Biochemist: The target is a phasin domain-containing protein from Sphingomonas: MTDDRNDMGRAAADAAQNATDRMRASGQHMLESGSTISTKILDQVESNTQEAFAAMRAAAQAKDLSQVMQIQSDYLRTQGQRSMEQAREIGQLIMQFGRASVSPGGGSDAA

The starting antibody Fv, numbered sequentially along each chain, is: VH: QVQLLESGAELARPGASVKLSCKASGYTFTNYDMQWVRQRPGQGLEWIGAIDPSSGSTRYSQKFKGKATLTADTSSSTASMQLSSLASEDSAVYYCARIQSRRSYWGQGTSVTVSS VL: DIQMTQSPSSLSASLGGKVTITCKANQDDDLLIAWYQHKPGKGPRLLIYYNTFLASGISSRFSGSGSGRDYSFSISNLEPEDAATYYCLQKQNDLITFGGGTKLEIK

In silico complex, binder last:
């Protein structure tokens, strides 16, 4: 009787510890995911700002209006390509971390 | 990091065809044209053509129409160039490249040797 | 189609010197020219874009100028690593044209 109760007590304690460990791992993953995504967004904003200034400096030093228009047209086309790349990059990170957050227990938010 | 990895050297006989490949990584393959350029021994760079991987649309230098055929496989992020009816003047180093106004990325080059 | 005539085809110069290379277009379209350096065993490297602007990480010893049909590229204070072949490049209507190239030797 007492040995069976001690065995059940240890099994319950082990189960509680395993549940606590899983919760810690999930919490650390969510914090790491948020930091990674936020850092990537900041990198993208910094890069976009550098590209915008490069285009403005080139246009300001252009010899005539035709070159200004060519430089601005090229910037807009290139920035469109970059924006699509940046959106895919963030989406991939969100999907990657979303799958990892669901993996241990399931249950992601419905859209 | 953008990388363009080209296939290995080719040895072919006159009249044959070869297919060169260029595997892209580090960027969204379908967002940018892939350019092809050759350099014959002792000669300058010559633009061959380009492909838009998203649509399969191609453009060719007049000199290479009928000689080169460009394709792209979006599932493997690989652009390919087939050179047909090979002759000795087609012996060259062939590059794939992503060429933009402020940046460019180039493969390492693929040597094609045509000999009898 | 636009053709670019690059001159000279080859050139020798001394360390610390200055060289100038030209490209002439067959049409007066006010082109946006890029200048590339190409060394054996390596892919071409972009030096100058939009006729006059340095690419990222490129020394101010390199410079470009020109408009209309006439475009120039210069290297000042020549160093041994400047030995290479140099090309002008233009892109119009999604077609690319290279100049014929200029081989620079440092003696």

Structural biologist: All structures and outcomes here are computed predictions, untested by experiment.

Biochemist: Hypothetically, would the light-chain mutations L:L31W+L:L32H make binding worse or better?

Structural biologist: Worse, by prediction. Neither the starting design nor this CDR-L1 variant is placed reliably on the target, so contacts can't explain why. The start remains the current lead.

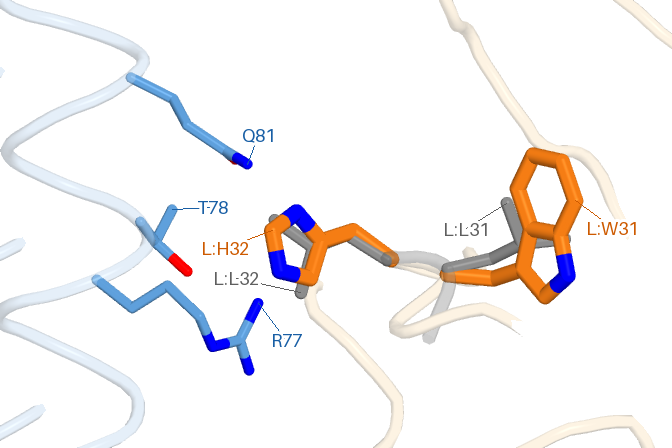
L:L31W+L:L32H near target R77, T78 and Q81, with the old binder laid onto the new pose, old side chains gray, new ones orange and target residues blue. The close-ups each come from a single predicted structure, whose polar contacts are dashed; the text goes by what most predictions agree on, which may be fewer bonds.

Biochemist: Is binding lost with L:D30E+L:L32N?

Structural biologist: Yes, predicted binding declines. One mutation lengthens an acid and the other makes a hydrophobic position polar, but there's no dependable pose to interpret.

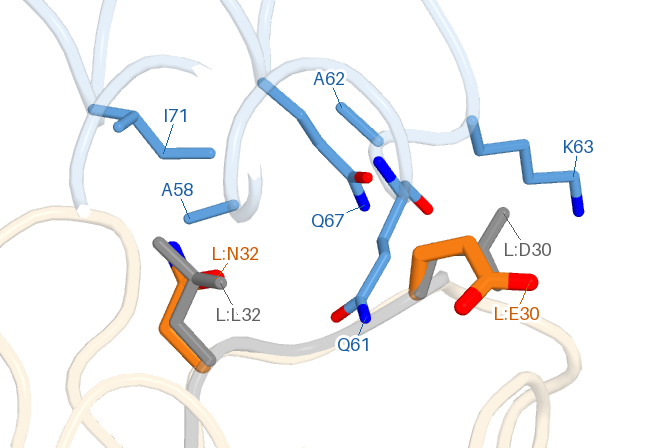
L:D30E+L:L32N near target K63, Q67 and I71, with the old binder laid onto the new pose.

Biochemist: Is binding diminished with heavy- and light-chain mutations together, H:S101I+L:D94E?

Structural biologist: Yes, diminished in the model. CDR-H3 loses a hydroxyl and CDR-L3 gets a longer acid. The docking stays uncertain, and I can't separate their effects.

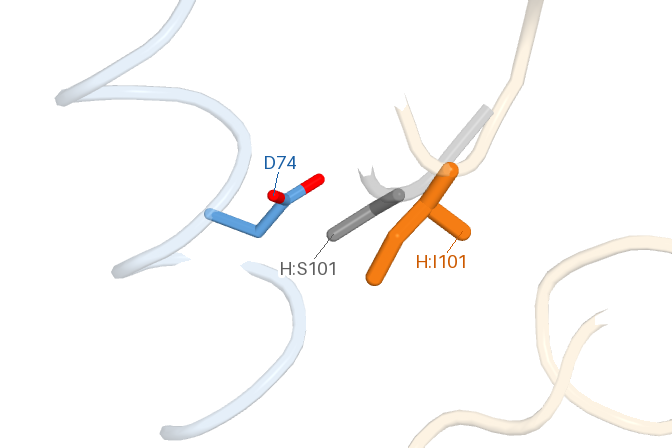
H:S101I beside target D74.

Biochemist: True or false: L:L31I binds less tightly than the current lead.

Structural biologist: False; predicted binding is roughly equal. The swap preserves size and hydrophobicity, leaves the pose unresolved and isn't kept.

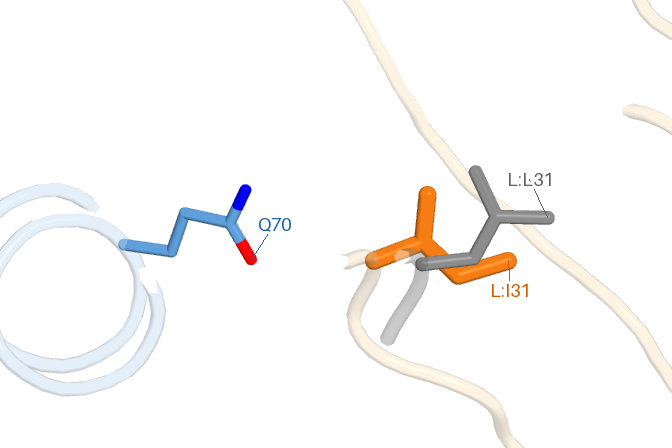
L:L31I beside target Q70.

Biochemist: Does L:L32N alone favour binding or disfavour it?

Structural biologist: Disfavours it, computationally, again without a trustworthy pose. Every variant replacing L:L32 with something more polar has fared worse, suggesting that its hydrophobic side chain matters.

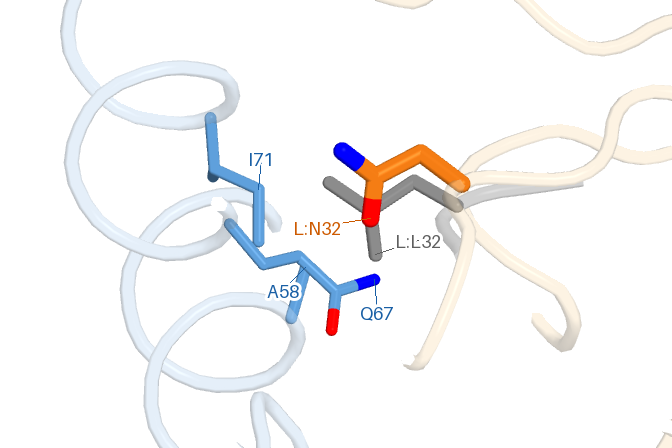
L:L32N near target A58, Q67 and I71, with the old binder laid onto the new pose.

Biochemist: What's the verdict on H:N31F+H:Q100E?

Structural biologist: Favourable: predicted binding improves, and a credible pose emerges. In CDR-H1, H:F31 rests against target M84 and E85, while its backbone hydrogen-bonds to target Q81. In CDR-H3, H:E100 only grazes target T78. An aromatic ring covering methionine plausibly helps, though neither mutation is tested alone. Both enter the current lead.

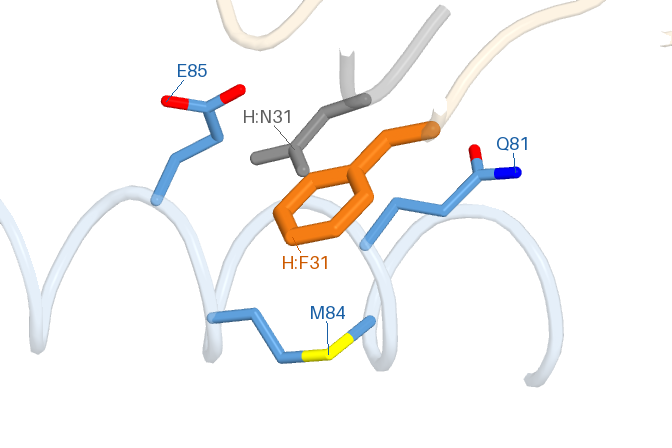
H:N31F beside target Q81, M84 and E85.

Biochemist: Would H:Y32R make binding worse or better?

Structural biologist: Worse, the model says. H:Y32 in CDR-H1 lies against target Q81, and with arginine the pose becomes uncertain. A flexible, charged chain probably substitutes poorly for that flat ring.

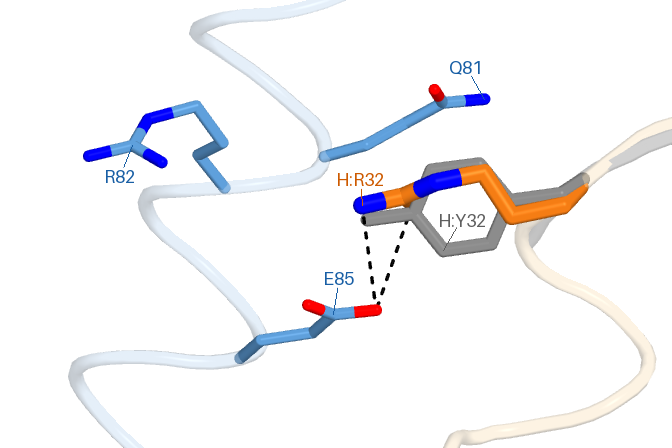
H:Y32R near target Q81, R82 and E85.

Biochemist: Is binding lost with H:R102S?

Structural biologist: Yes, it's predicted to decline. This CDR-H3 arginine forms a salt bridge with target E51, whereas serine offers only a hydrogen bond. The binder shifts: H:T28 loses its hydrogen bonds to target E85, and H:F31 gives up its bond to target Q81 while meeting target Q44, Q86 and E89. The charge pair seems to anchor the pose.

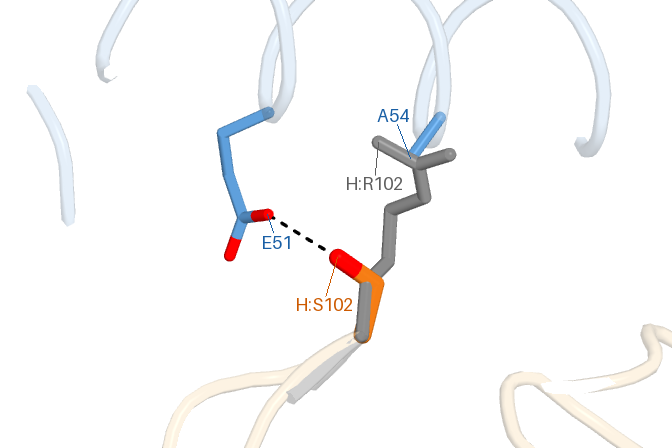
H:R102S near target E51 and A54, with the old binder laid onto the new pose.

Biochemist: Is binding diminished in the H:Y27R+H:S101D variant?

Structural biologist: Yes, greatly, by prediction, and no reliable pose survives. Beforehand, H:Y27 in CDR-H1 skims target E85 and R88, and H:S101 hydrogen-bonds to target D74. Aspartate could repel that acid, and arginine could repel target R88; either might be responsible.

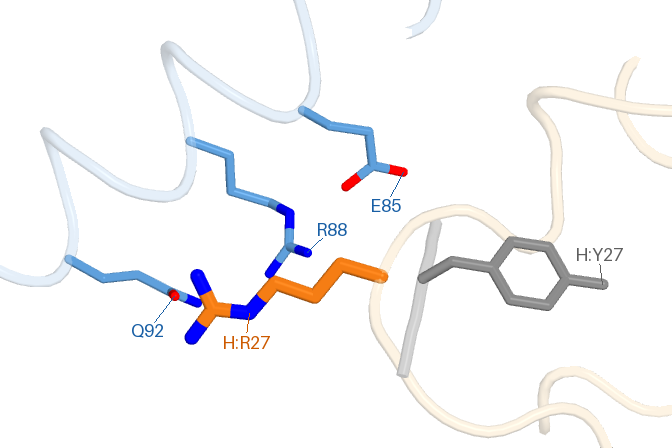
H:Y27R near target E85, R88 and Q92, with the variant laid onto the earlier pose.

Biochemist: True or false: L:D30N binds less tightly than the current lead.

Structural biologist: False; it's predicted to bind more tightly. The CDR-L1 aspartate contacts target K63 and Q67 but sits near another acid, target D64. Asparagine hydrogen-bonds to that acid and retains the packing and backbone bond with target Q67. Repulsion apparently becomes attraction, and the mutation joins the current lead.

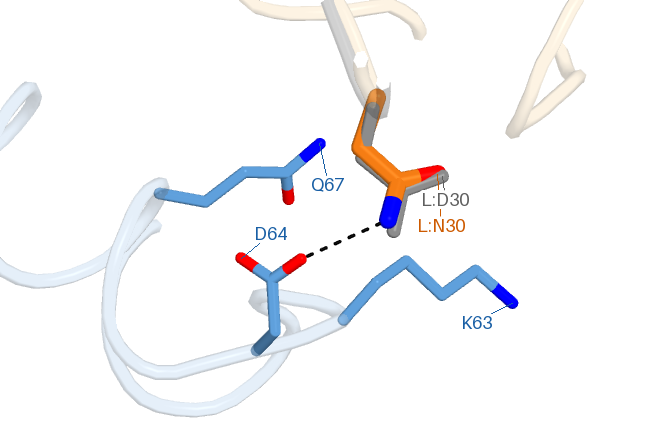
L:D30N beside target K63, D64 and Q67.

Biochemist: Does L:T52E+L:Q92R favour binding or disfavour it?

Structural biologist: Neither, the prediction suggests. Either residue at L:52 in CDR-L2 just brushes target Q61, and neither at L:92 in CDR-L3 makes a lasting contact. Elsewhere, L:N30 meets target K63, L:L31 gains a backbone hydrogen bond to target Q67, and L:L32 reaches target I71. These bring no evident benefit, and the current lead stands.

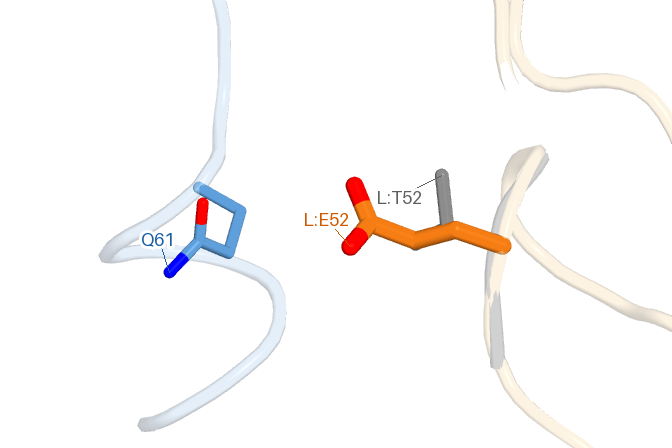
L:T52E beside target Q61.

Biochemist: What's the verdict on L:L31P+L:F53Y?

Structural biologist: Very unfavourable, with far weaker predicted binding and no convincing pose. In the current lead, L:L31 lightly touches target Q67, and L:F53 in CDR-L2 nestles against target R57, A58 and Q61. Proline may distort CDR-L1, or tyrosine's hydroxyl may fit that patch badly.

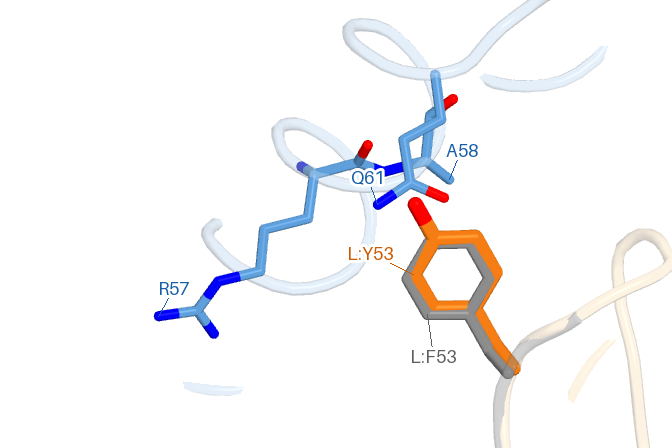
L:F53Y near target R57, A58 and Q61, with the variant laid onto the earlier pose.

Biochemist: Would L:T52E by itself make binding worse or better?

Structural biologist: Neither, as modelled. Glutamate, like threonine, scarcely reaches target Q61, so the position looks peripheral. It isn't carried forward.

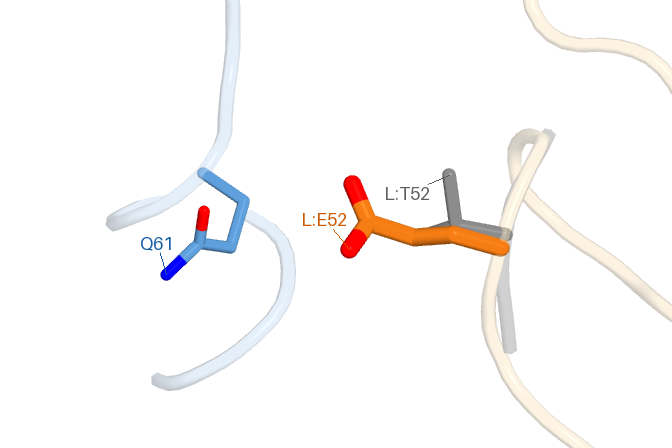
L:T52E alongside target Q61.

Biochemist: Is binding lost with H:T28H+H:R102V?

Structural biologist: Yes, predicted binding falls sharply. H:T28 in CDR-H1 hydrogen-bonds to target E85 and R88; histidine instead leans on target K40 in a shifted pose. H:V102 still touches target A54 but cannot form the salt bridge to target E51. H:F31 also leaves target M84, and H:Y32 leaves target Q81. Losing both polar anchors probably explains the drop, though their shares are unclear.

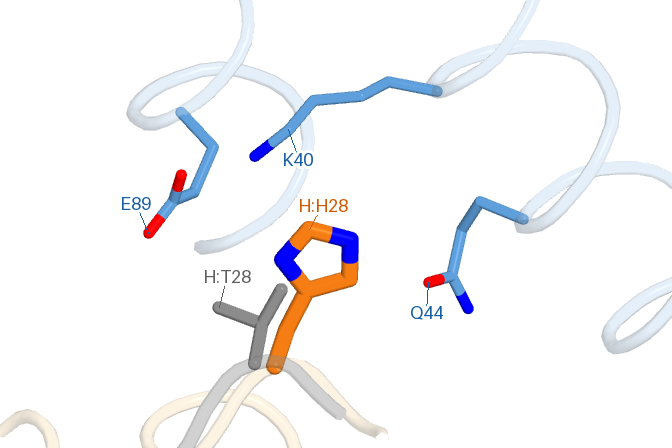
H:T28H near target K40, Q44 and E89, with the old binder laid onto the new pose.

Biochemist: Is binding diminished with H:G26W+L:Y49Q?

Structural biologist: Yes, severely in the model, which can no longer place the binder reliably. H:G26 in CDR-H1 has no persistent target contact, and framework L:Y49 only grazes target A54, so contacts explain little. Either residue might support loop shape.

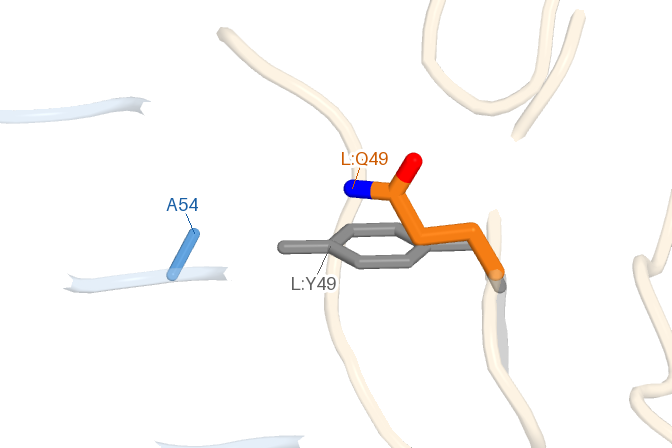
L:Y49Q beside target A54.

Biochemist: True or false: H:F29L+L:Q92R binds less tightly than the current lead.

Structural biologist: False; it's predicted to bind far more tightly, and both mutations are kept. Position H:29 in CDR-H1 makes no stable target contact before or after, and L:R92 merely gains a glancing touch on target Q70. Elsewhere, H:Y32 meets target E85, L:L31 bonds through its backbone to target Q67, and L:L32 reaches target I71, while H:F31 loses its backbone bond to target Q81.

Those light-chain gains also appear in the neutral round containing L:Q92R, so they hardly explain this jump. H:F29L may reshape its loop, acting alone or with L:Q92R, but no round isolates it.

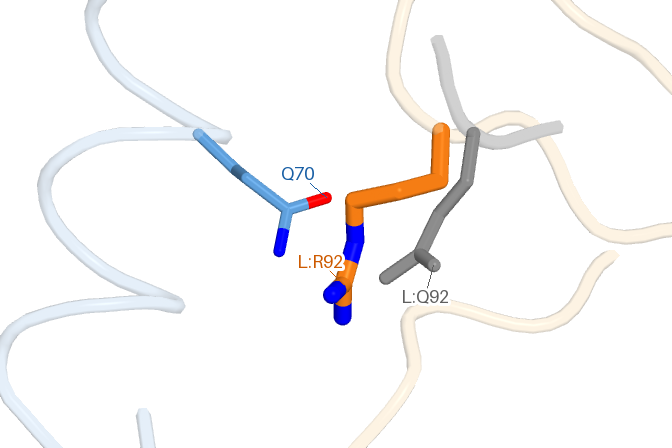
L:Q92R beside target Q70.

Biochemist: Which design comes out best overall?

Structural biologist: The one carrying H:F29L+H:N31F+H:Q100E+L:D30N+L:Q92R. Its predicted binding is far better than the start's, with moderate confidence in the interface. Its sequence is: VH: QVQLLESGAELARPGASVKLSCKASGYTLTFYDMQWVRQRPGQGLEWIGAIDPSSGSTRYSQKFKGKATLTADTSSSTASMQLSSLASEDSAVYYCARIESRRSYWGQGTSVTVSS VL: DIQMTQSPSSLSASLGGKVTITCKANQDDNLLIAWYQHKPGKGPRLLIYYNTFLASGISSRFSGSGSGRDYSFSISNLEPEDAATYYCLQKRNDLITFGGGTKLEIK

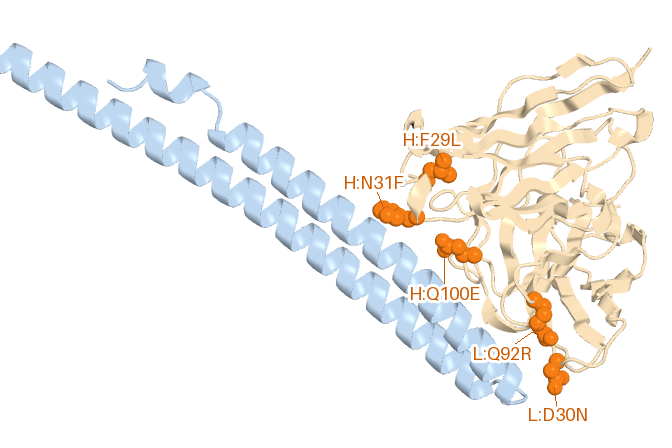
The whole final complex, with the target pale blue, the binder pale orange and side chains that differ from the start as orange spheres.

Biochemist: What does this target want from a binder?

Structural biologist: The predictions favour aromatic and hydrophobic side chains against its helices: H:F31 on target M84, H:Y32 on target Q81 and E85, L:L32 and L:Y50 on target I71, and L:F53 around target A58.

They also favour complementary partners for its charges. H:R102 and H:R103 pair with target E51, and L:D94 with target R77. Small, neutral hydrogen bonders serve elsewhere: H:T28 for target E85 and R88, H:S101 for target D74, and L:N30 for target D64. Several of these preferences rest on modelled contacts or paired mutations only.

Single mutations argue against an acid at L:30, asparagine at L:32, arginine at H:32 and removing the charge at H:102. Paired ones suggest caution with an acid at H:101, proline at L:31 and drastic changes at H:26, H:27 or L:49, even where direct contact is minimal.